Target, an ankyrin repeat domain-containing protein from Gammaproteobacteria: MKKDKVKVTEEVLSDEKIKRFLDYRPYDQSSVDHHILLTAYRGLNESDFEKFIGFFQAENLDISAANKNGKTLLELAQQHNASEAYVNILQQAGS

Starting nanobody, numbered sequentially along the chain: EVQLVESGGGLVQAGGSLRLSCVASGITLRGHVSAWYRQPPGNERDWVATIADDILNYADSVKGRFTVSRDNAKNTLYLQMNSLEPEDTATYYCWDNYEDIWGQGTLVTVSS

A model of the two together, with the target as the first chain:
């Protein structure tokens, strides 16, 4: 017997909660844009990260911002096979 | 010195439960973005769960079985793992967005 398909929300983050990731600022002298970007990369799943990137760029933040070692998030993510979806998102946004 | 130290790993039979802890020192976790990752043997680290204030999010593979929480008074992040499966075997790491910091890991082995 099949249960009725009630509108049970999956745990999908609202736009407001995704946008909150724009506000997590560094505690040190790191690039603000890089820190915001890295925090979202580490903290959001692929679909939420894709939405986040849209909000990030709408705020004119720099997707190519480098960390203190001169590495962009794209360069860091490309080192990991498990990050393939994130890499694709970053490449499309940065082109 | 800022450190994250995981504990609570061990050997457990399939269907069992474990609670992992991650104690932070040198920073205060309140207001941070923190997460659990895991690295199965021979694989790269995979995201498991995130906690950021009232934001809780989980990988599809663990939804309904794992719960992330934080006790700000104890400066500790938790991962409650229920209905464990052999595929959950991994080293579990906590992470915090303060300078992209990682713990040293705690091993969870789930046997049949």
């Amino acid at each position: 017997m099949k249960k009725d398909k009630v509108k049970v929300t999956e745990e999908v983050l609202s736009d407001e909660k995704i946008k909150r990731f724009l506000d997590y600022r560094p505690y040190d002298q790191s690039s603000v844009d890089h820190h915001i970007l890295l925090t979202a990369y580490r903290g959001l799943n692929e679909s939420d990260f894709e939405k986040f990137i849209g909000f990030f760029q709408a705020e004119n933040l720099d997707i190519s911002a480098a960390n203190k070692n001169g590495k962009t998030l794209l360069e860091l993510a490309q080192q990991h096979n498990a990050s393939e979806a994130y890499v694709n998102i970053l490449q499309q946004a940065g082109s | 010195e800022v450190q994250l130290v995981e504990s609570g790993g061990g050997l457990v039979q399939a269907g069992g439960s474990l609670r992992l802890s991650c104690v932070a020192s040198g920073i205060t976790l309140r207001g941070h973005v923190s997460a659990w990752y895991r690295q199965p043997p021979g694989n790269e680290r995979d995201w498991v769960a995130t906690i950021a204030d009232d934001i809780l999010n989980y990988a599809d593979s663990v939804k309904g079985r794992f719960t992330v929480s934080r006790d700000n008074a104890k400066n500790t992040l938790y991962l409650q793992m229920n209905s464990l499966e052999p595929e959950d075997t991994a080293t579990y790491y906590c992470w915090d967005n303060y300078e992209d910091i990682w713990g040293q890991g705690t091993l969870v082995t789930v046997s049949s």

All structures and binding outcomes here are computed predictions, not experimental measurements.

## Mutant 1: D100→T

What does D100→T in the binder's CDR3 do?

Result: It comes out behind the starting design, our baseline, in the prediction. D100 forms a salt bridge with target R42 and rests against target L38. Neutral threonine loses both and only grazes target H35, while the binder shifts position. The lost charge pair probably matters.

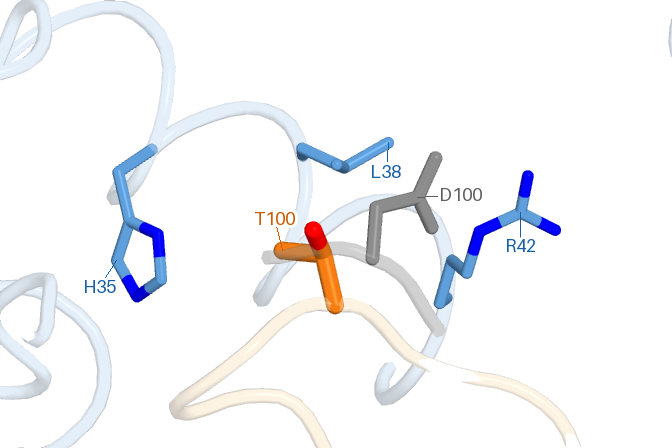
D100→T near target H35, L38 and R42, with the old side chain gray, the new one orange and target residues blue. Only one of the repeated predictions is pictured each time, with dashes for its possible hydrogen bonds; a bond that most other predictions lack is treated as absent in the text.

## Mutant 2: I55→T

How does CDR2 take I55→T?

Result: The mutation is predicted to diminish binding. Isoleucine lies against target L13, K17 and R20, whereas threonine keeps only L13. Lysine and arginine have long hydrocarbon stems, which a smaller, polar side chain likely covers less well.

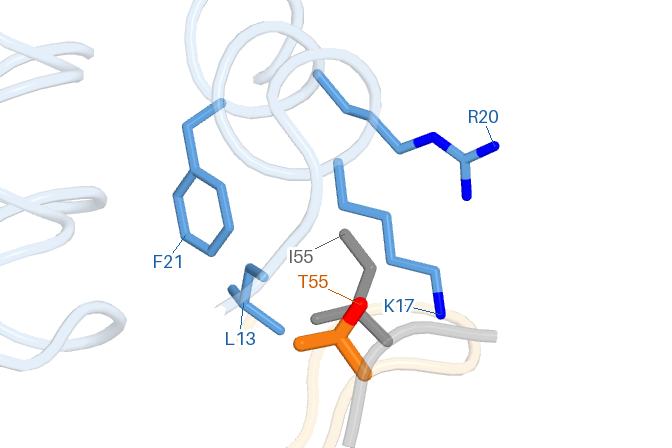
I55→T near target L13, K17, R20 and F21.

## Mutant 3: V33→W

What follows from V33→W in CDR1?

Result: Predicted binding drops sharply. Valine nestles among target F21, Y24 and T39, and with tryptophan no reliable complex emerges. The site may be too tight for a double ring.

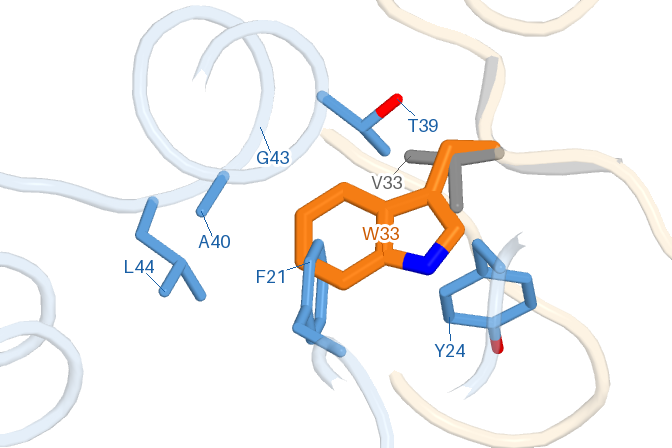
V33→W laid onto the earlier pose, near target F21, Y24, T39 and G43.

## Mutant 4: T50→R

And T50→R in CDR2?

Result: This mutant comes out far behind in the prediction. Threonine sits against target G43 and hydrogen-bonds to its backbone. The arginine version cannot be placed with confidence, perhaps because a long, positive side chain fits poorly so close to the target's main chain.

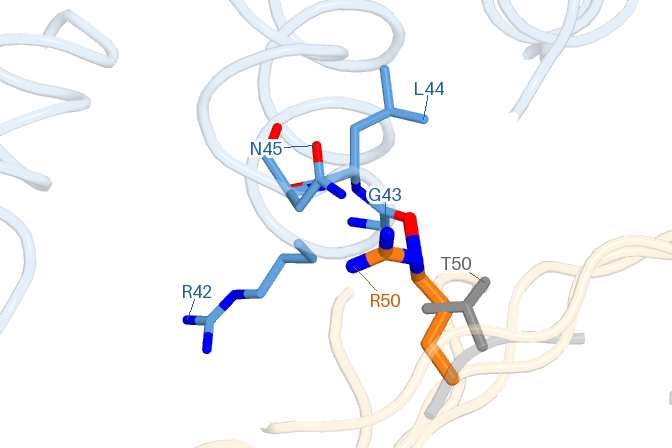
T50→R near target R42, G43, L44 and N45.

## Mutant 5: N97→S and Y98→D

What if CDR3 takes N97→S and Y98→D together?

Result: The pair is predicted to diminish binding. The new residues still meet target T39 and Y27, respectively, but the binder shifts, gaining some contacts and losing others, including its W47 against target N45. Neither mutation can be singled out here.

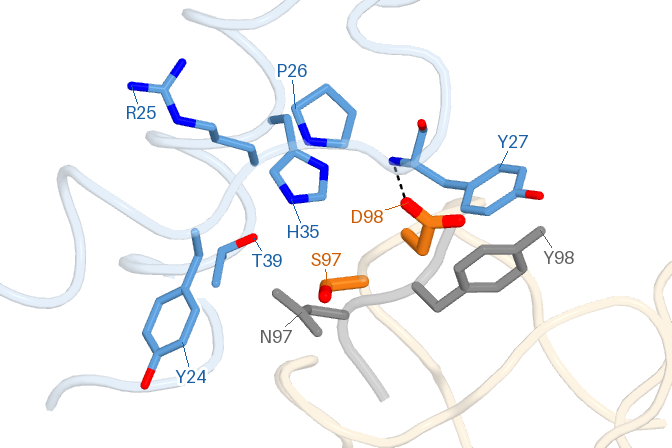
N97→S and Y98→D near target Y27, H35 and T39.

## Mutant 6: D53→Q and Y58→F

How do D53→Q and Y58→F fare in CDR2?

Result: The prediction puts them far behind the baseline. D53 hydrogen-bonds to target Y24, while Y58 has no consistent partner. That makes position 53 the likelier cause, but the mutant has no dependable pose and the two mutations are not separated.

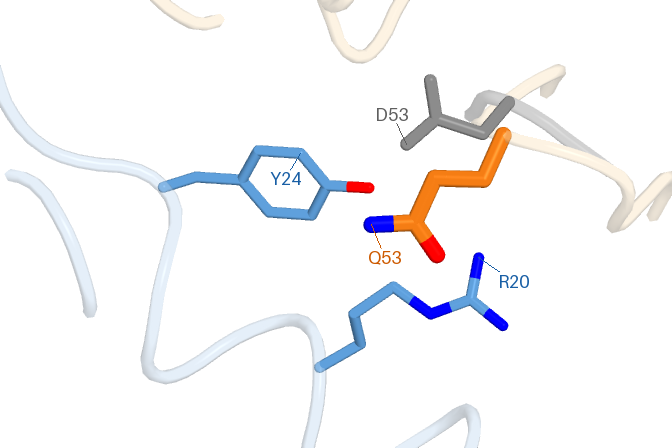
D53→Q laid onto the earlier pose, near target R20 and Y24.

## Mutant 7: Y98→L

What about Y98→L in CDR3?

Result: It comes out behind in the prediction. Leucine retains tyrosine's contact with target Y27 and adds target P26, so the contacts offer no clear explanation. An aromatic ring may simply suit Y27 better.

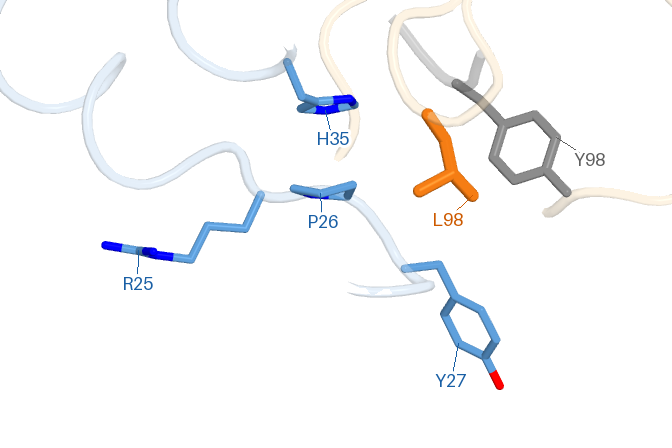
Y98→L near target P26 and Y27.

## Mutant 8: N57→V and W95→Y

What happens with N57→V in CDR2 plus W95→Y in CDR3?

Result: Together they are predicted to diminish binding greatly. N57 hydrogen-bonds to target D48, and W95 leans on target T39 and R42. Valine cannot make that bond and tyrosine offers less ring surface, so either could contribute. No trustworthy pose is found.

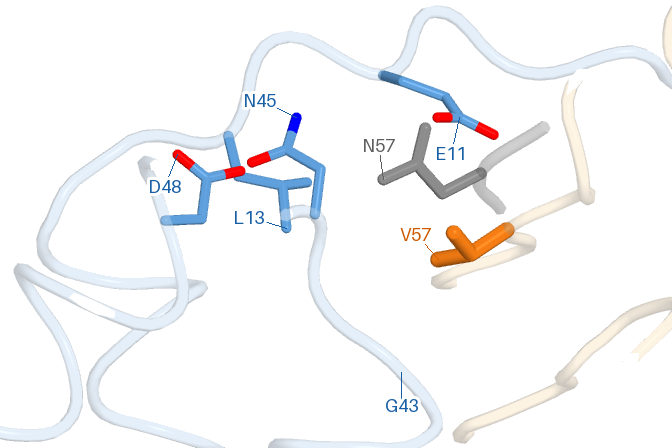
N57→V near target L13, N45 and D48.

## Mutant 9: N57→S

How does the binder respond to N57→S alone?

Result: This mutation is predicted to boost binding, and it joins the baseline. Serine gives up the hydrogen bond to target D48 and settles against target L13. That bond is evidently dispensable, and the shorter side chain may fit more easily.

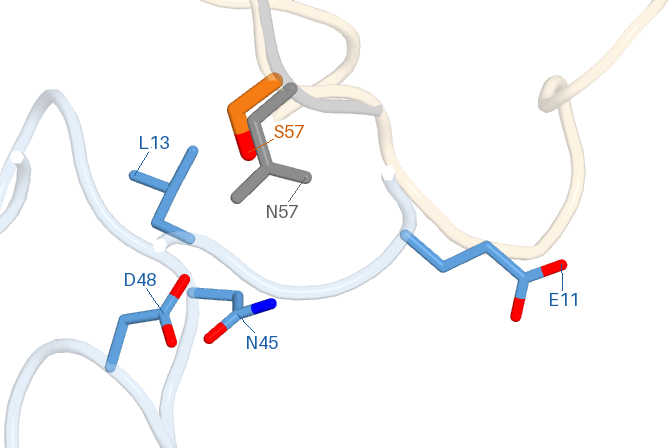
N57→S near target L13 and D48.

## Mutant 10: E99→Y

What does E99→Y do in CDR3?

Result: It comes out level in the prediction and is not kept. Glutamate lies near target D28, a like charge; tyrosine removes that pairing and contacts target Y27. However, the binder's H32 loses its packing on Y27 and other contacts rearrange, so gains and losses may cancel.

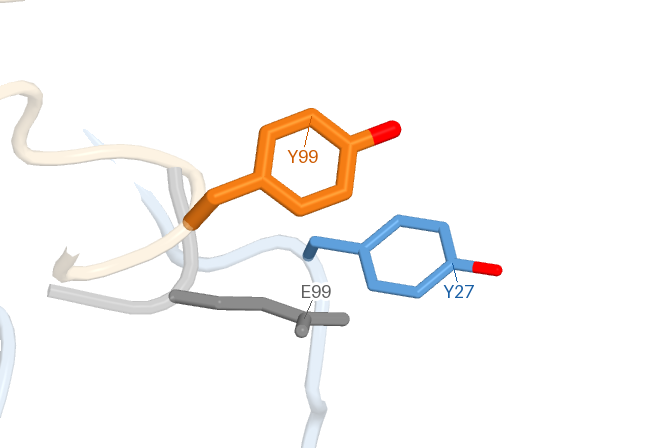
E99→Y near target Y27, with the old binder laid onto the new pose.

## Mutant 11: L56→I

Where does L56→I in CDR2 leave the design?

Result: It comes out ahead in the prediction and becomes the baseline. Leucine only brushes target L13, and isoleucine is similarly light on target E10, E11 and L13. The benefit may be indirect, since the binder's neighboring I55 now also reaches target F21.

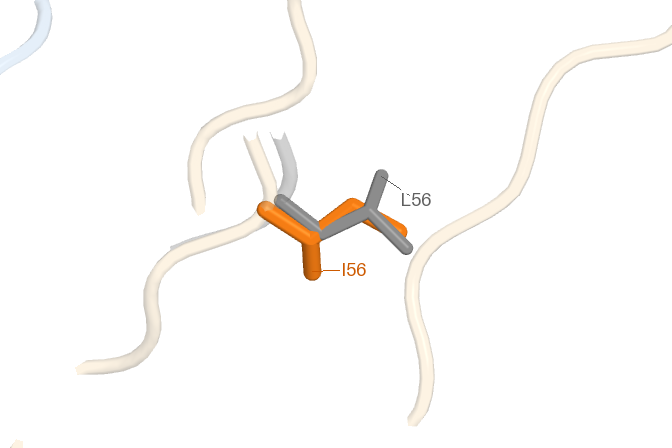
L56→I, with no target residue close enough to be drawn.

## Mutant 12: D100→E

What is the effect of D100→E, one carbon longer?

Result: Predicted binding falls steeply. Glutamate leaves target R42 and L38 to hydrogen-bond with target H35. As with threonine, the salt bridge disappears, suggesting that it needs aspartate's length as well as its charge.

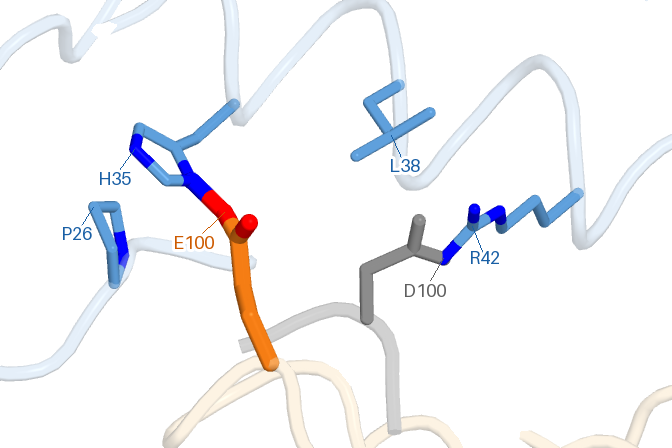
D100→E near target H35, L38 and R42.

## Mutant 13: H32→T

How does CDR1 take H32→T?

Result: The mutant lands far behind in the prediction. Histidine by now only skims target Y27, and threonine has no lasting contact. So small a loss hardly explains the size of the drop.

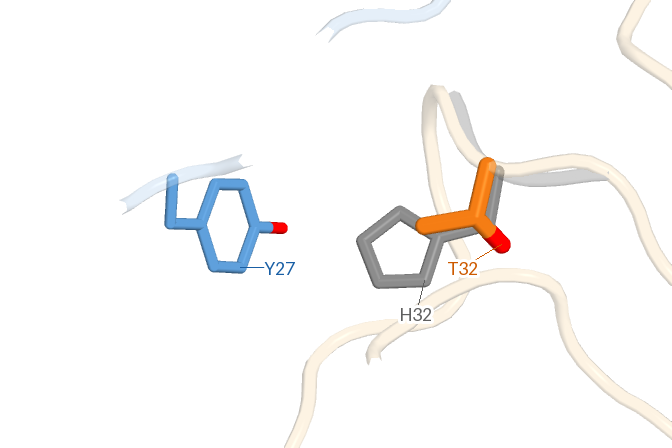
H32→T near target Y27.

## Mutant 14: N97→S and Y98→D

What do N97→S and Y98→D do on the current baseline?

Result: They are predicted to diminish binding severely. Serine keeps target T39 but loses asparagine's contact with target H35, and aspartate scarcely reaches target Y27, where tyrosine rested. Both smaller side chains appear to leave this patch less covered.

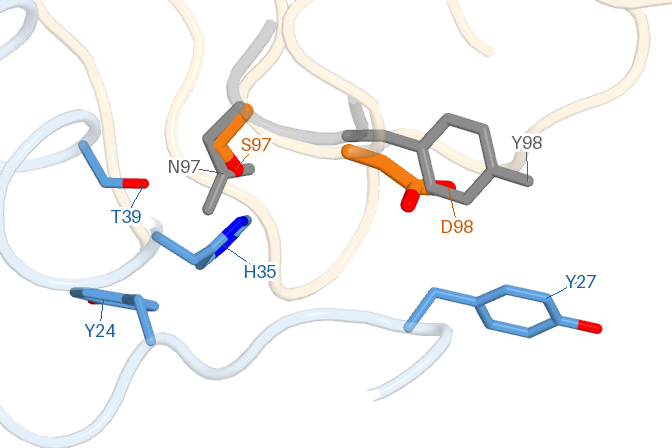
N97→S and Y98→D near target Y27, H35 and T39.

## Mutant 15: D53→Y

What comes of D53→Y in CDR2?

Result: It trails far behind in the prediction, with no credible pose. Aspartate touches target Y24 only lightly in this baseline. Still, both mutants that replace it fare badly, hinting that its small size or negative charge matters.

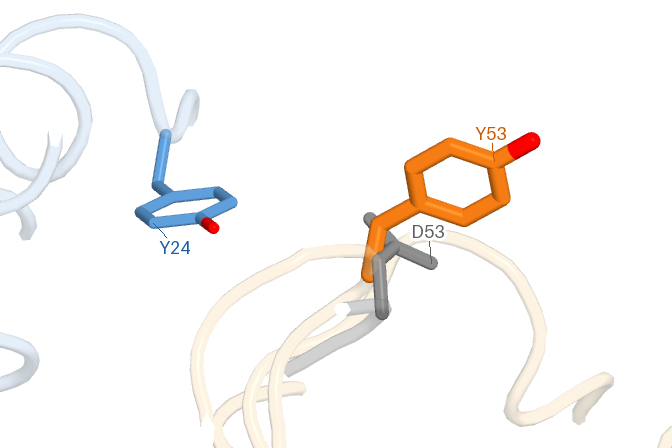
D53→Y near target Y24.

## Mutant 16: Y98→D

What does Y98→D do by itself?

Result: It is enough to diminish predicted binding greatly. The ring that lies against target Y27 is gone, and no convincing complex forms in the model. A short, charged side chain is probably a poor partner for that aromatic surface.

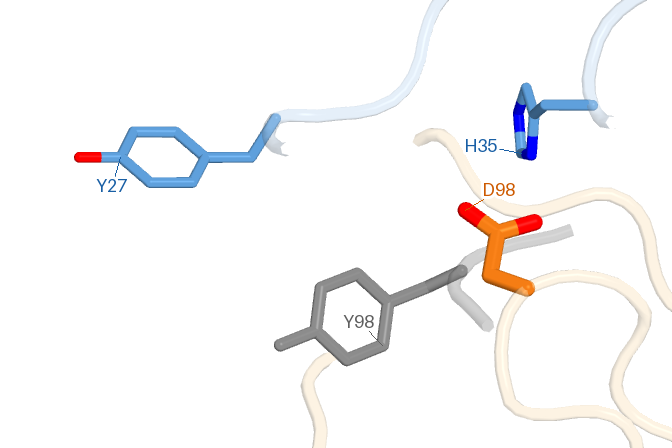
Y98→D near target Y27 and H35.

## Mutant 17: H32→T and Y98→D

What if H32→T accompanies Y98→D?

Result: The combination comes out far behind in the prediction. Aspartate does contact target Y27 here, but threonine loses histidine's light touch on it. A new hydrogen bond from the binder's N97 to target H35 apparently cannot make up for removing both rings.

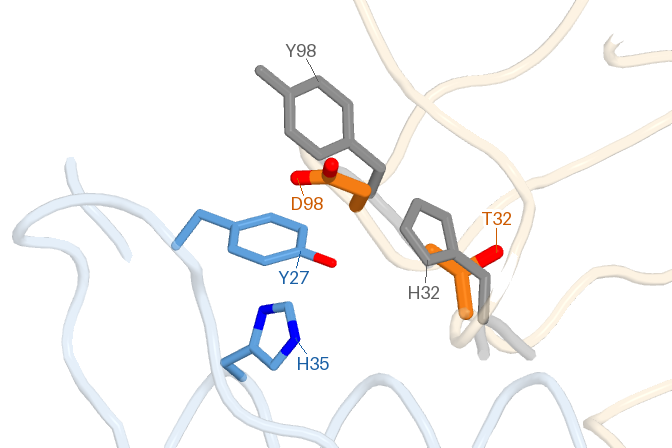
H32→T and Y98→D near target Y27 and H35.

## Mutant 18: H32→T and E99→Y

What if H32→T accompanies E99→Y?

Result: The pair is predicted to boost binding, and both mutations are kept. Threonine trades a faint contact with target Y27 for one with target Y24. Tyrosine lies against Y27, where glutamate had no steady partner. The binder's Y98 gains target P26 and a backbone-to-backbone hydrogen bond with Y27.

Separately, H32→T is strongly unfavorable and E99→Y is neutral on an earlier baseline. Perhaps shrinking residue 32 helps only when a new ring takes over the space beside Y27.

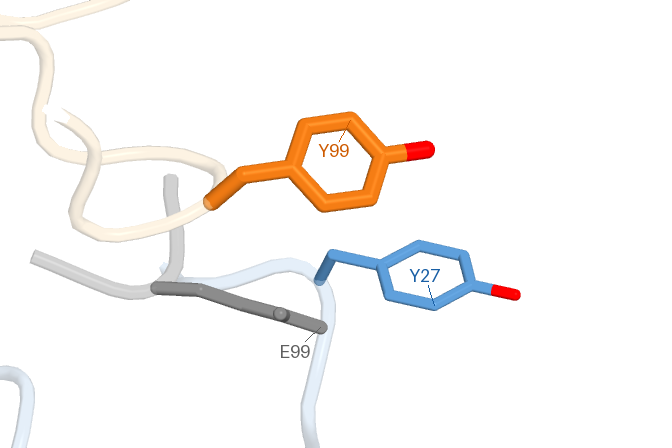
E99→Y near target Y27.

## What the target wants

The best design carries H32→T, L56→I, N57→S and E99→Y, and comes out far ahead of the start in the prediction.

Final sequence: EVQLVESGGGLVQAGGSLRLSCVASGITLRGTVSAWYRQPPGNERDWVATIADDIISYADSVKGRFTVSRDNAKNTLYLQMNSLEPEDTATYYCWDNYYDIWGQGTLVTVSS

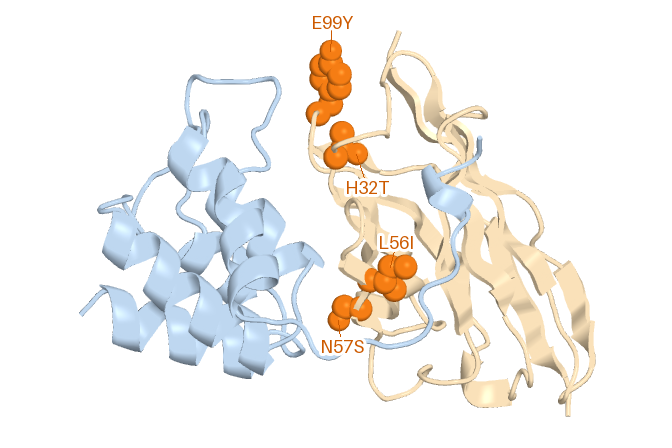
The final complex, target pale blue and binder pale orange, with side chains that differ from the start as orange spheres.

Around target R42, the predictions favor aspartate at binder position 100 for the salt bridge, with the binder's Y37, W95 and W102 packed against the arginine. Around target Y27, they favor tyrosines at 98 and 99, with threonine at 32 only alongside Y99.

In CDR2, they favor hydrophobic I55 against target L13, K17, R20 and F21, followed by isoleucine at 56 and a small serine at 57. The binder's D53 and D54 pair with target R20, and D54 with target K17 too. Its framework E44 contacts target H80, N81 and A82, and its W47 meets target N45, though neither is varied, nor are D54, Y37 and W102.

The predictions also favor compact valine at 33 and threonine at 50, close to the target's surface. They argue against bulky replacements at 33, 50 or 53, a small polar residue at 55, losing the ring at 98, and lengthening or neutralizing the aspartate at 100.